A protein surface that mixes acids, bases and hydrophobic side chains poses a hard chemical problem. Covering its nonpolar parts also strips water from nearby charges, and a binder must repay that cost with well-placed polar partners. The target here, a bacterial 8-oxo-dGTP diphosphatase, presented such a surface to a series of antibody Fv variants.

Target sequence: MEKFAIPCVAAIIEKIINNEKYILIQTRQKENGAETNGMLEVPAGKIREYENIFEALRREVREETGLTITKILGEDKKISNLIKGNEVISYTPYCITQNLSGAYSIILNTFLCEAEGELLTETNESQNIHWIKIEELKKILKNNPEKIFLLHINALQKYLGI

Starting design: VH: QVQLVQSGAEVKKPGASVKVSCKGSGYTFIFYLIHWVRQAPGQRLEWIGEIGPEFGDAKYNQKFKGRVTLTVDISASTAYMELSSLRSEDTAVYYCARVHSIITLELDIWGQGTLVTVSS VL: DVVMTQSPLSLPVTPGEPASISCRSSQSLLENYFPPRLNWYLQKPGQSPQLLIYGADYRESGVPDRFSGSGSGTDFTLKISRVEAEDVGVYYCMQIRHDPYTFGQGTKVEIK

Computed backbone of the complex, before any changes:
Amino acid sequence: MEKFAIPCVAAIIEKIINNEKYILIQTRQKENGAETNGMLEVPAGKIREYENIFEALRREVREETGLTITKILGEDKKISNLIKGNEVISYTPYCITQNLSGAYSIILNTFLCEAEGELLTETNESQNIHWIKIEELKKILKNNPEKIFLLHINALQKYLGI
Amino acid sequence: QVQLVQSGAEVKKPGASVKVSCKGSGYTFIFYLIHWVRQAPGQRLEWIGEIGPEFGDAKYNQKFKGRVTLTVDISASTAYMELSSLRSEDTAVYYCARVHSIITLELDIWGQGTLVTVSS
Amino acid sequence: DVVMTQSPLSLPVTPGEPASISCRSSQSLLENYFPPRLNWYLQKPGQSPQLLIYGADYRESGVPDRFSGSGSGTDFTLKISRVEAEDVGVYYCMQIRHDPYTFGQGTKVEIK
């Protein structure tokens, strides 16, 4: 049976706290395997069939974090056409990442975002949802990149300029 | 509807202080930075500073540091700018404006402006 | 402070004709992997400024598509493809890359 890459979205959600820039991160659950040993990740999930990618991003962020996205960088530049009942959109994410090996083939569309609301204190699939200083995240990526879920490393390095 | 409503015009003498208020409504006040900007008659806009309502942290244009204080009353959804040791050159319309996104720092909603006149 | 220089300072236009406003920064407004740190505002007569363009070329929601921005680094342009009577006012560019944030002198657009 032919297998295809799974399209996904991810959100780098920014916030300023005490004049310092933070992004939202969470810890993967490690219920039954060392492979998820508390790796850090940003909110992310699969795009559903025919789902508008910006709505997929809003849905995943709401579900995983409780926050409501207020801004997606690049959404205002999307191009839409409706021809004979067929709607298409074109867009540019902040970063697109593809893994070339592993258990699942993913095409991850990462966007820079902002959001409002109160964080969920707990969820079934993510723990320790919190804001991290970008300077602390830089140290992790430089010294201990294995703590970060692999599919987020390249986009975060781009975001941080390292 | 999202809006910022400022306090009314003020007339002051040199050496006095003025405190301008800026009340936000129609949105969740603590999640958006507030900038203060002024415009002297016939002059360009000039940035005074910004304040983050959630933590009350302020950043100032160094030109005004020592004379300007930015504060917030979260329960009243109101930001304040106080300018002390007023001089005639401080005569201007003072605006508050909301920052929509910290990514691009666009001022998407502006107050109506508050004329402060400093005359002897 | 970063100096923002607009040209022209006065721009009389005929309705229906295009208009172009230049904004030049004394320092680069690029920041790694972000939109250029430049926003455009319009202050109509007797009104507060209103946002038109952010990040050099992102049009604010509700702004007519006859407005467009371009540029990067130090040289930026705001264009109006067909000027309408409601477009009169003073246009300002604002840089947000370097502390303190600074505005251009303004370009007064008026119907001739």

All structures and outcomes were computed rather than measured, with each effect reflecting how a model rated the predicted interface. Residues are numbered sequentially along each chain, not by an antibody convention. Each trial made one substitution in the reference, meaning the best design up to that point. The first reference was the starting design, which the model could not place on the target with confidence.

## Trial 1: heavy-chain position 57

Changing D to H at heavy-chain position 57, in CDR-H2, was predicted to diminish binding. A small, negatively charged side chain gave way to a larger, mostly neutral ring. Neither version had a dependable pose, so no particular contact could explain the result. The starting design remained the reference.

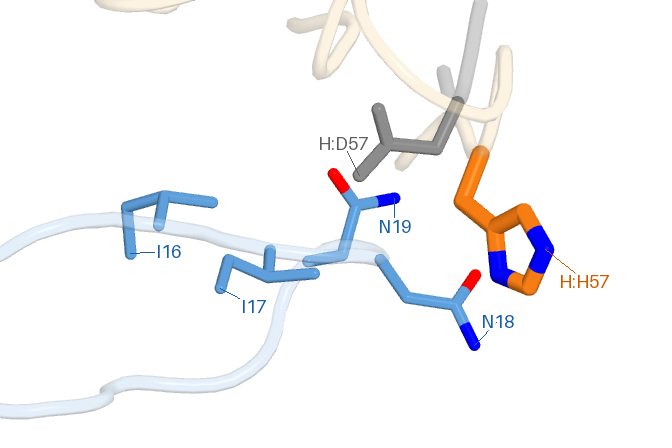
The D to H substitution at heavy-chain position 57, with the old side chain in gray, the new one in orange, and target I16, I17, N18 and N19 in blue. In every panel, a dashed line is a polar contact in that particular model; the description keeps to bonds found in a majority of the models.

## Trial 2: light-chain position 34

The substitution of F to K at light-chain position 34, in CDR-L1, came out behind in the prediction. Lysine replaced a flat aromatic face with a flexible chain ending in a positive charge, which is costly to bury. Either difference could have mattered, but the binder's placement was uncertain before and after. F34 stayed.

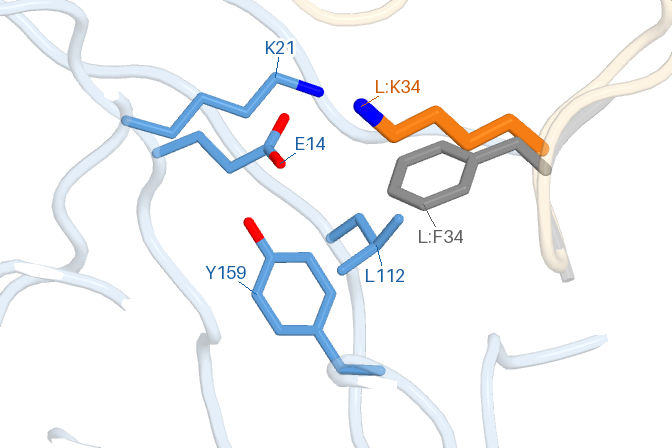
The F to K substitution at light-chain position 34, shown with target E14, K21, L112 and Y159.

## Trial 3: heavy-chain position 102

Computed binding went down with I to Q at heavy-chain position 102, in CDR-H3. Exchanging a branched hydrocarbon for a polar amide may have removed useful nonpolar surface, although there was no reliable complex in which to check that idea. Isoleucine was retained.

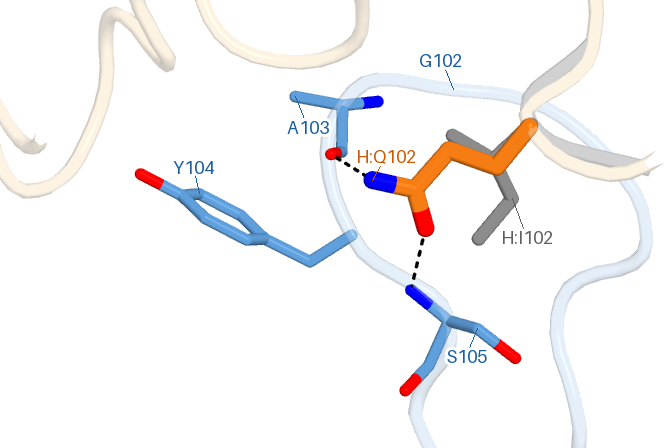
The I to Q substitution at heavy-chain position 102, with the old binder laid onto the new pose and target G102, A103, Y104 and S105 drawn.

## Trial 4: heavy-chain position 54

With E to P at heavy-chain position 54, in CDR-H2, the design was less likely to bind, by the model. Proline removes the charge, restricts the backbone and lacks a backbone NH. Without a settled pose for either design, these effects could not be told apart. The substitution was dropped.

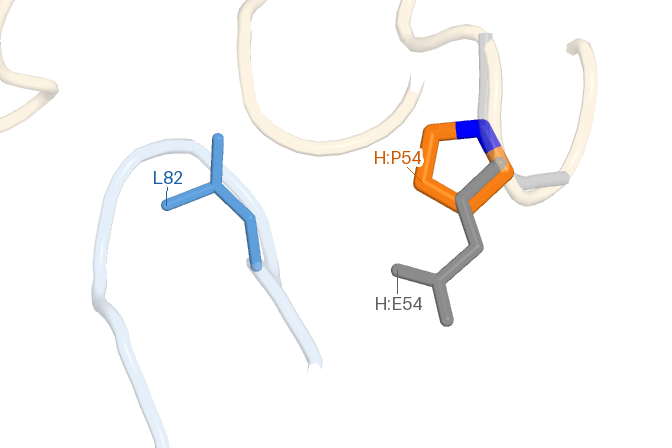
The E to P substitution at heavy-chain position 54 and target L82, with the old binder superimposed on the new pose.

## Trial 5: light-chain position 35

Going from P to M at light-chain position 35, in CDR-L1, lowered computed binding. Methionine offered a longer hydrophobic side chain but gave up the ring that restrains proline's backbone. The docking remained uncertain and supplied no explanation, and the reference was unchanged.

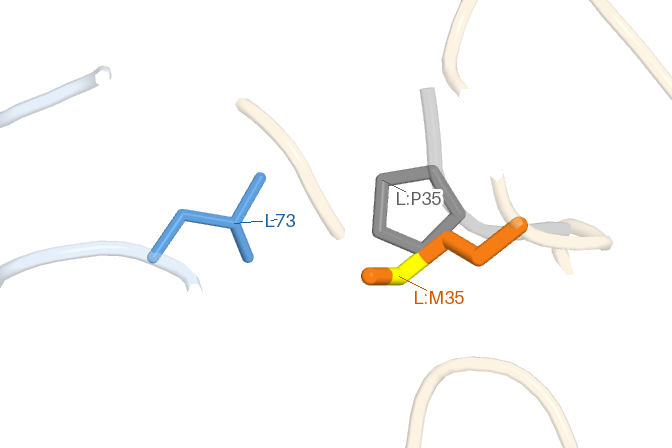
The P to M substitution at light-chain position 35, shown with target L73.

## Trial 6: heavy-chain position 101

The variant with S to V at heavy-chain position 101, in CDR-H3, fell behind the reference in the prediction. Valine added bulk close to the backbone and removed a hydroxyl capable of hydrogen bonding. Neither structure was trustworthy enough to show which mattered. Serine was kept.

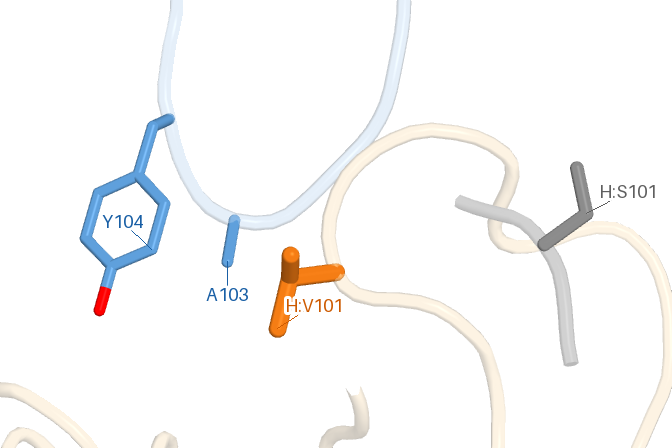
The S to V substitution at heavy-chain position 101, with target A103 and Y104 and the old binder overlaid on the new pose.

## Trial 7: light-chain position 54

A change of Y to H at light-chain position 54, in the framework, was predicted to diminish binding. Histidine preserved a polar aromatic ring but had a shorter reach. Because the model still could not settle on an orientation, the loss could not be traced to a target partner. Tyrosine stayed.

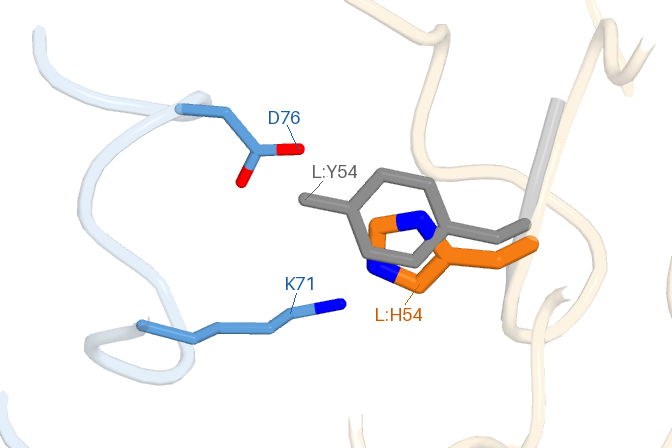
The Y to H substitution at light-chain position 54, shown with target K71 and D76.

## Trial 8: light-chain position 35

By the model, P to L at light-chain position 35 made the design less likely to bind. Again there were no dependable contacts to compare. Since leucine and methionine both trailed proline, its influence on the shape of CDR-L1 may have been worth more than extra hydrophobic bulk. The starting design was still the reference.

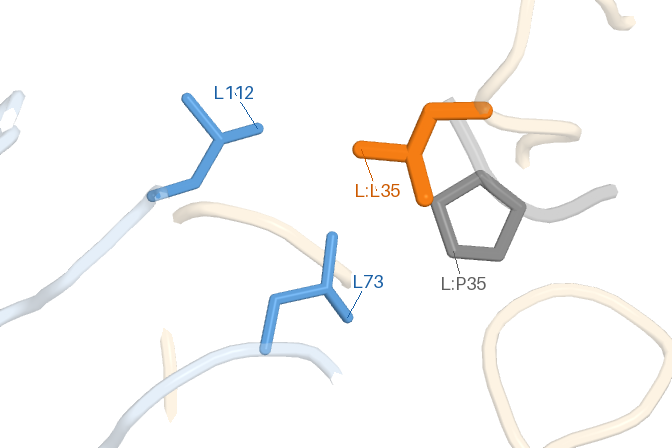
The P to L substitution at light-chain position 35, shown with target L73 and L112.

## Trial 9: light-chain position 34

Changing F to Y at light-chain position 34 was predicted to boost binding greatly. Where the reference had lacked a convincing placement, this variant adopted a defined one. Light-chain Y34 hydrogen-bonded to target E14 and K21 and rested against target E14 and L112.

Tyrosine differs from phenylalanine only by a hydroxyl, which can donate a hydrogen bond to a carboxylate and accept one from a lysine. The position appeared to favor a ring with a polar tip: phenylalanine lacked the tip, and the lysine of trial 2 lacked the ring. This variant became the reference.

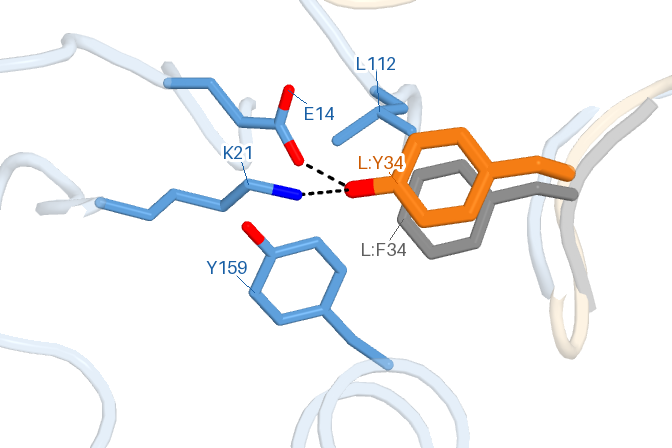
The F to Y substitution at light-chain position 34, shown with target E14, K21, L112 and Y159.

## Trial 10: heavy-chain position 32

Computed binding went up with Y to K at heavy-chain position 32, in CDR-H1. Tyrosine had hydrogen-bonded to target E116, and lysine formed a salt bridge with the same residue. Meeting that acid with a full positive charge probably helped, though heavy-chain I103 also gained packing against target E114, so the benefit may not have been wholly local. K32 was carried forward.

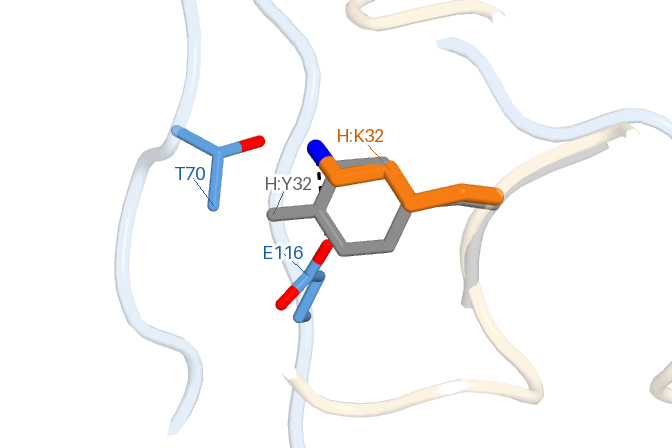
The Y to K substitution at heavy-chain position 32, shown with target T70 and E116.

## Trial 11: heavy-chain position 52

The substitution of G to N at heavy-chain position 52, in CDR-H2, came out ahead in the prediction. Glycine had made no consistent contact with the target, whereas asparagine hydrogen-bonded to the backbone of target I16. Even a hydrophobic residue offers polar main-chain atoms, and a short amide seemed well sized to reach them. N52 joined the reference.

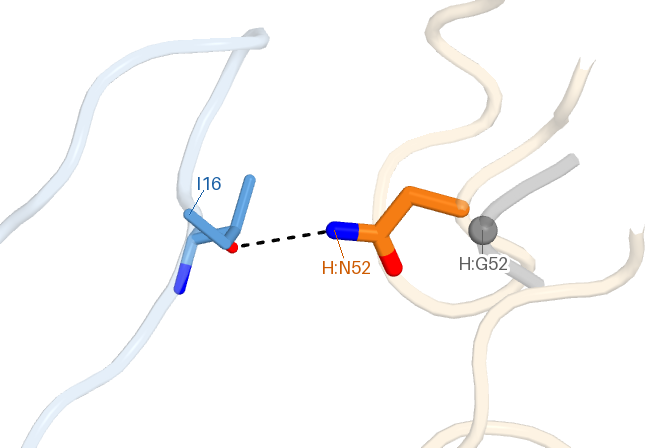
The G to N substitution at heavy-chain position 52, shown with target I16.

## Trial 12: light-chain position 54

With Y to I at light-chain position 54, computed binding went down. Tyrosine had hydrogen-bonded to target K71 and D76, while isoleucine found no lasting partner. Elsewhere, heavy-chain I103 traded packing against target L73 for target K71, and light-chain Y58 lost its packing against target K77.

Together with the histidine result, obtained before there was a defined pose, this suggested that the position needed both tyrosine's reach and its hydroxyl. The reference kept Y54.

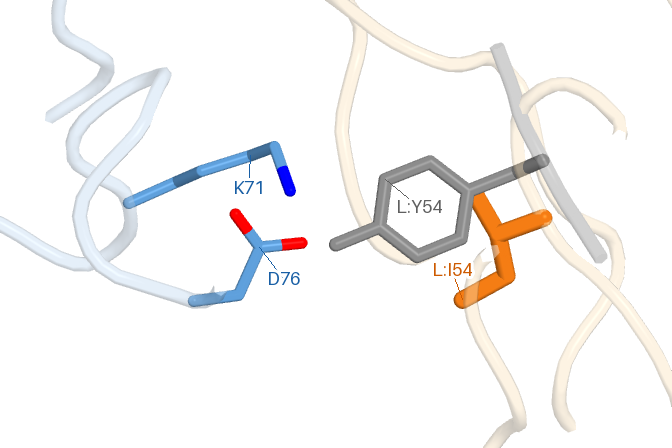
The Y to I substitution at light-chain position 54, shown with target K71 and D76.

## Trial 13: heavy-chain position 103

The design with I to L at heavy-chain position 103, in CDR-H3, was more likely to bind, by the model. Isoleucine had lain against target L73, L112, C113 and E114. Leucine kept C113 and E114 but exchanged the others for target E14 and K71, while light-chain Y34 stopped touching target L112.

These isomers differ in where they branch, so leucine may have fitted better against the hydrocarbon portions of the charged side chains. The exchange of contacts did not by itself explain the gain. L103 was carried forward.

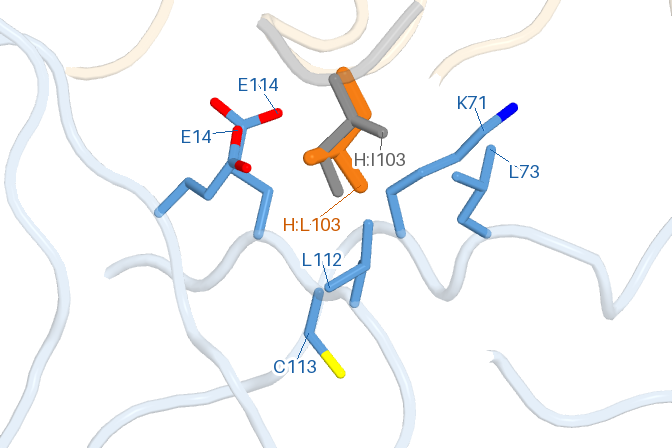
The I to L substitution at heavy-chain position 103, shown with target E14, K71, L73, L112, C113 and E114.

## Trial 14: heavy-chain position 102

A change of I to T at heavy-chain position 102 came out behind in the prediction. Isoleucine had packed against target E14, K15, I16 and E114, with its backbone hydrogen-bonded to E114. Threonine preserved that bond and added a side-chain hydrogen bond to E114, but its packing shrank to I16.

Other packing shifted too. Heavy-chain L103 gained target L112 and light-chain Y54 gained target K71, while heavy-chain D57 lost target N19 and light-chain Y58 lost target D76. The added hydrogen bond apparently did not repay the lost nonpolar coverage, a reading consistent with glutamine in trial 3. I102 stayed.

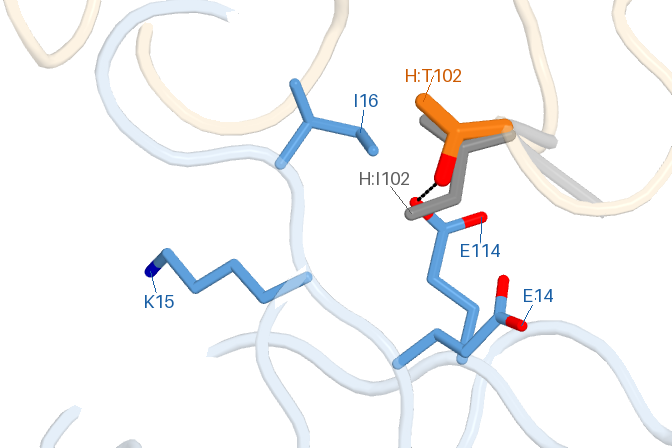
The I to T substitution at heavy-chain position 102, shown with target E14, K15, I16 and E114.

## The final design and what the predictions favored

The best design was that of trial 13, which came out far ahead of the start in the prediction and had a confidently modelled interface. It combined F to Y at light-chain position 34 with Y to K at position 32, G to N at position 52 and I to L at position 103 of the heavy chain.

Final design: VH: QVQLVQSGAEVKKPGASVKVSCKGSGYTFIFKLIHWVRQAPGQRLEWIGEINPEFGDAKYNQKFKGRVTLTVDISASTAYMELSSLRSEDTAVYYCARVHSILTLELDIWGQGTLVTVSS VL: DVVMTQSPLSLPVTPGEPASISCRSSQSLLENYYPPRLNWYLQKPGQSPQLLIYGADYRESGVPDRFSGSGSGTDFTLKISRVEAEDVGVYYCMQIRHDPYTFGQGTKVEIK

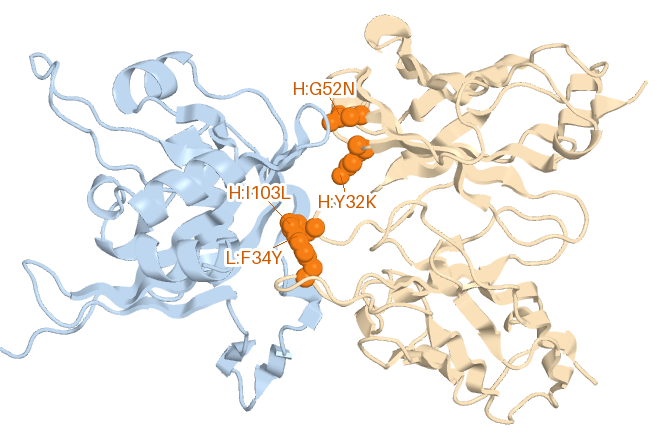
The whole final complex, with the target in pale blue, the binder in pale orange and the side chains that differ from the start as orange spheres.

In CDR-H3, the predictions favored branched hydrophobic side chains, heavy-chain I102 and L103, lying across the target strands that carry E14 and E114. Around them, they favored matched polar partners: a positive charge at heavy-chain position 32 for target E116, a short amide at heavy-chain position 52 for the backbone of target I16, and tyrosines at light-chain positions 34 and 54, each engaging both an acid and a lysine.

The final model also suggested reasons to preserve heavy-chain E54, D57 and S101, which made polar contacts with target K15, N19 and E114 respectively, and light-chain P35, which touched target L73. Salt bridges from heavy-chain E106 to target K71 and from light-chain D57 to target K77 went untested, as did the aromatic packing of heavy-chain F31 and F55 and light-chain Y33 and Y58.

By these predictions, the changes to avoid were making heavy-chain position 102 polar, giving up the tyrosine at light-chain position 34 or 54, trading light-chain P35 for a larger hydrophobic residue, and removing the acids or hydroxyl that met the target's polar groups.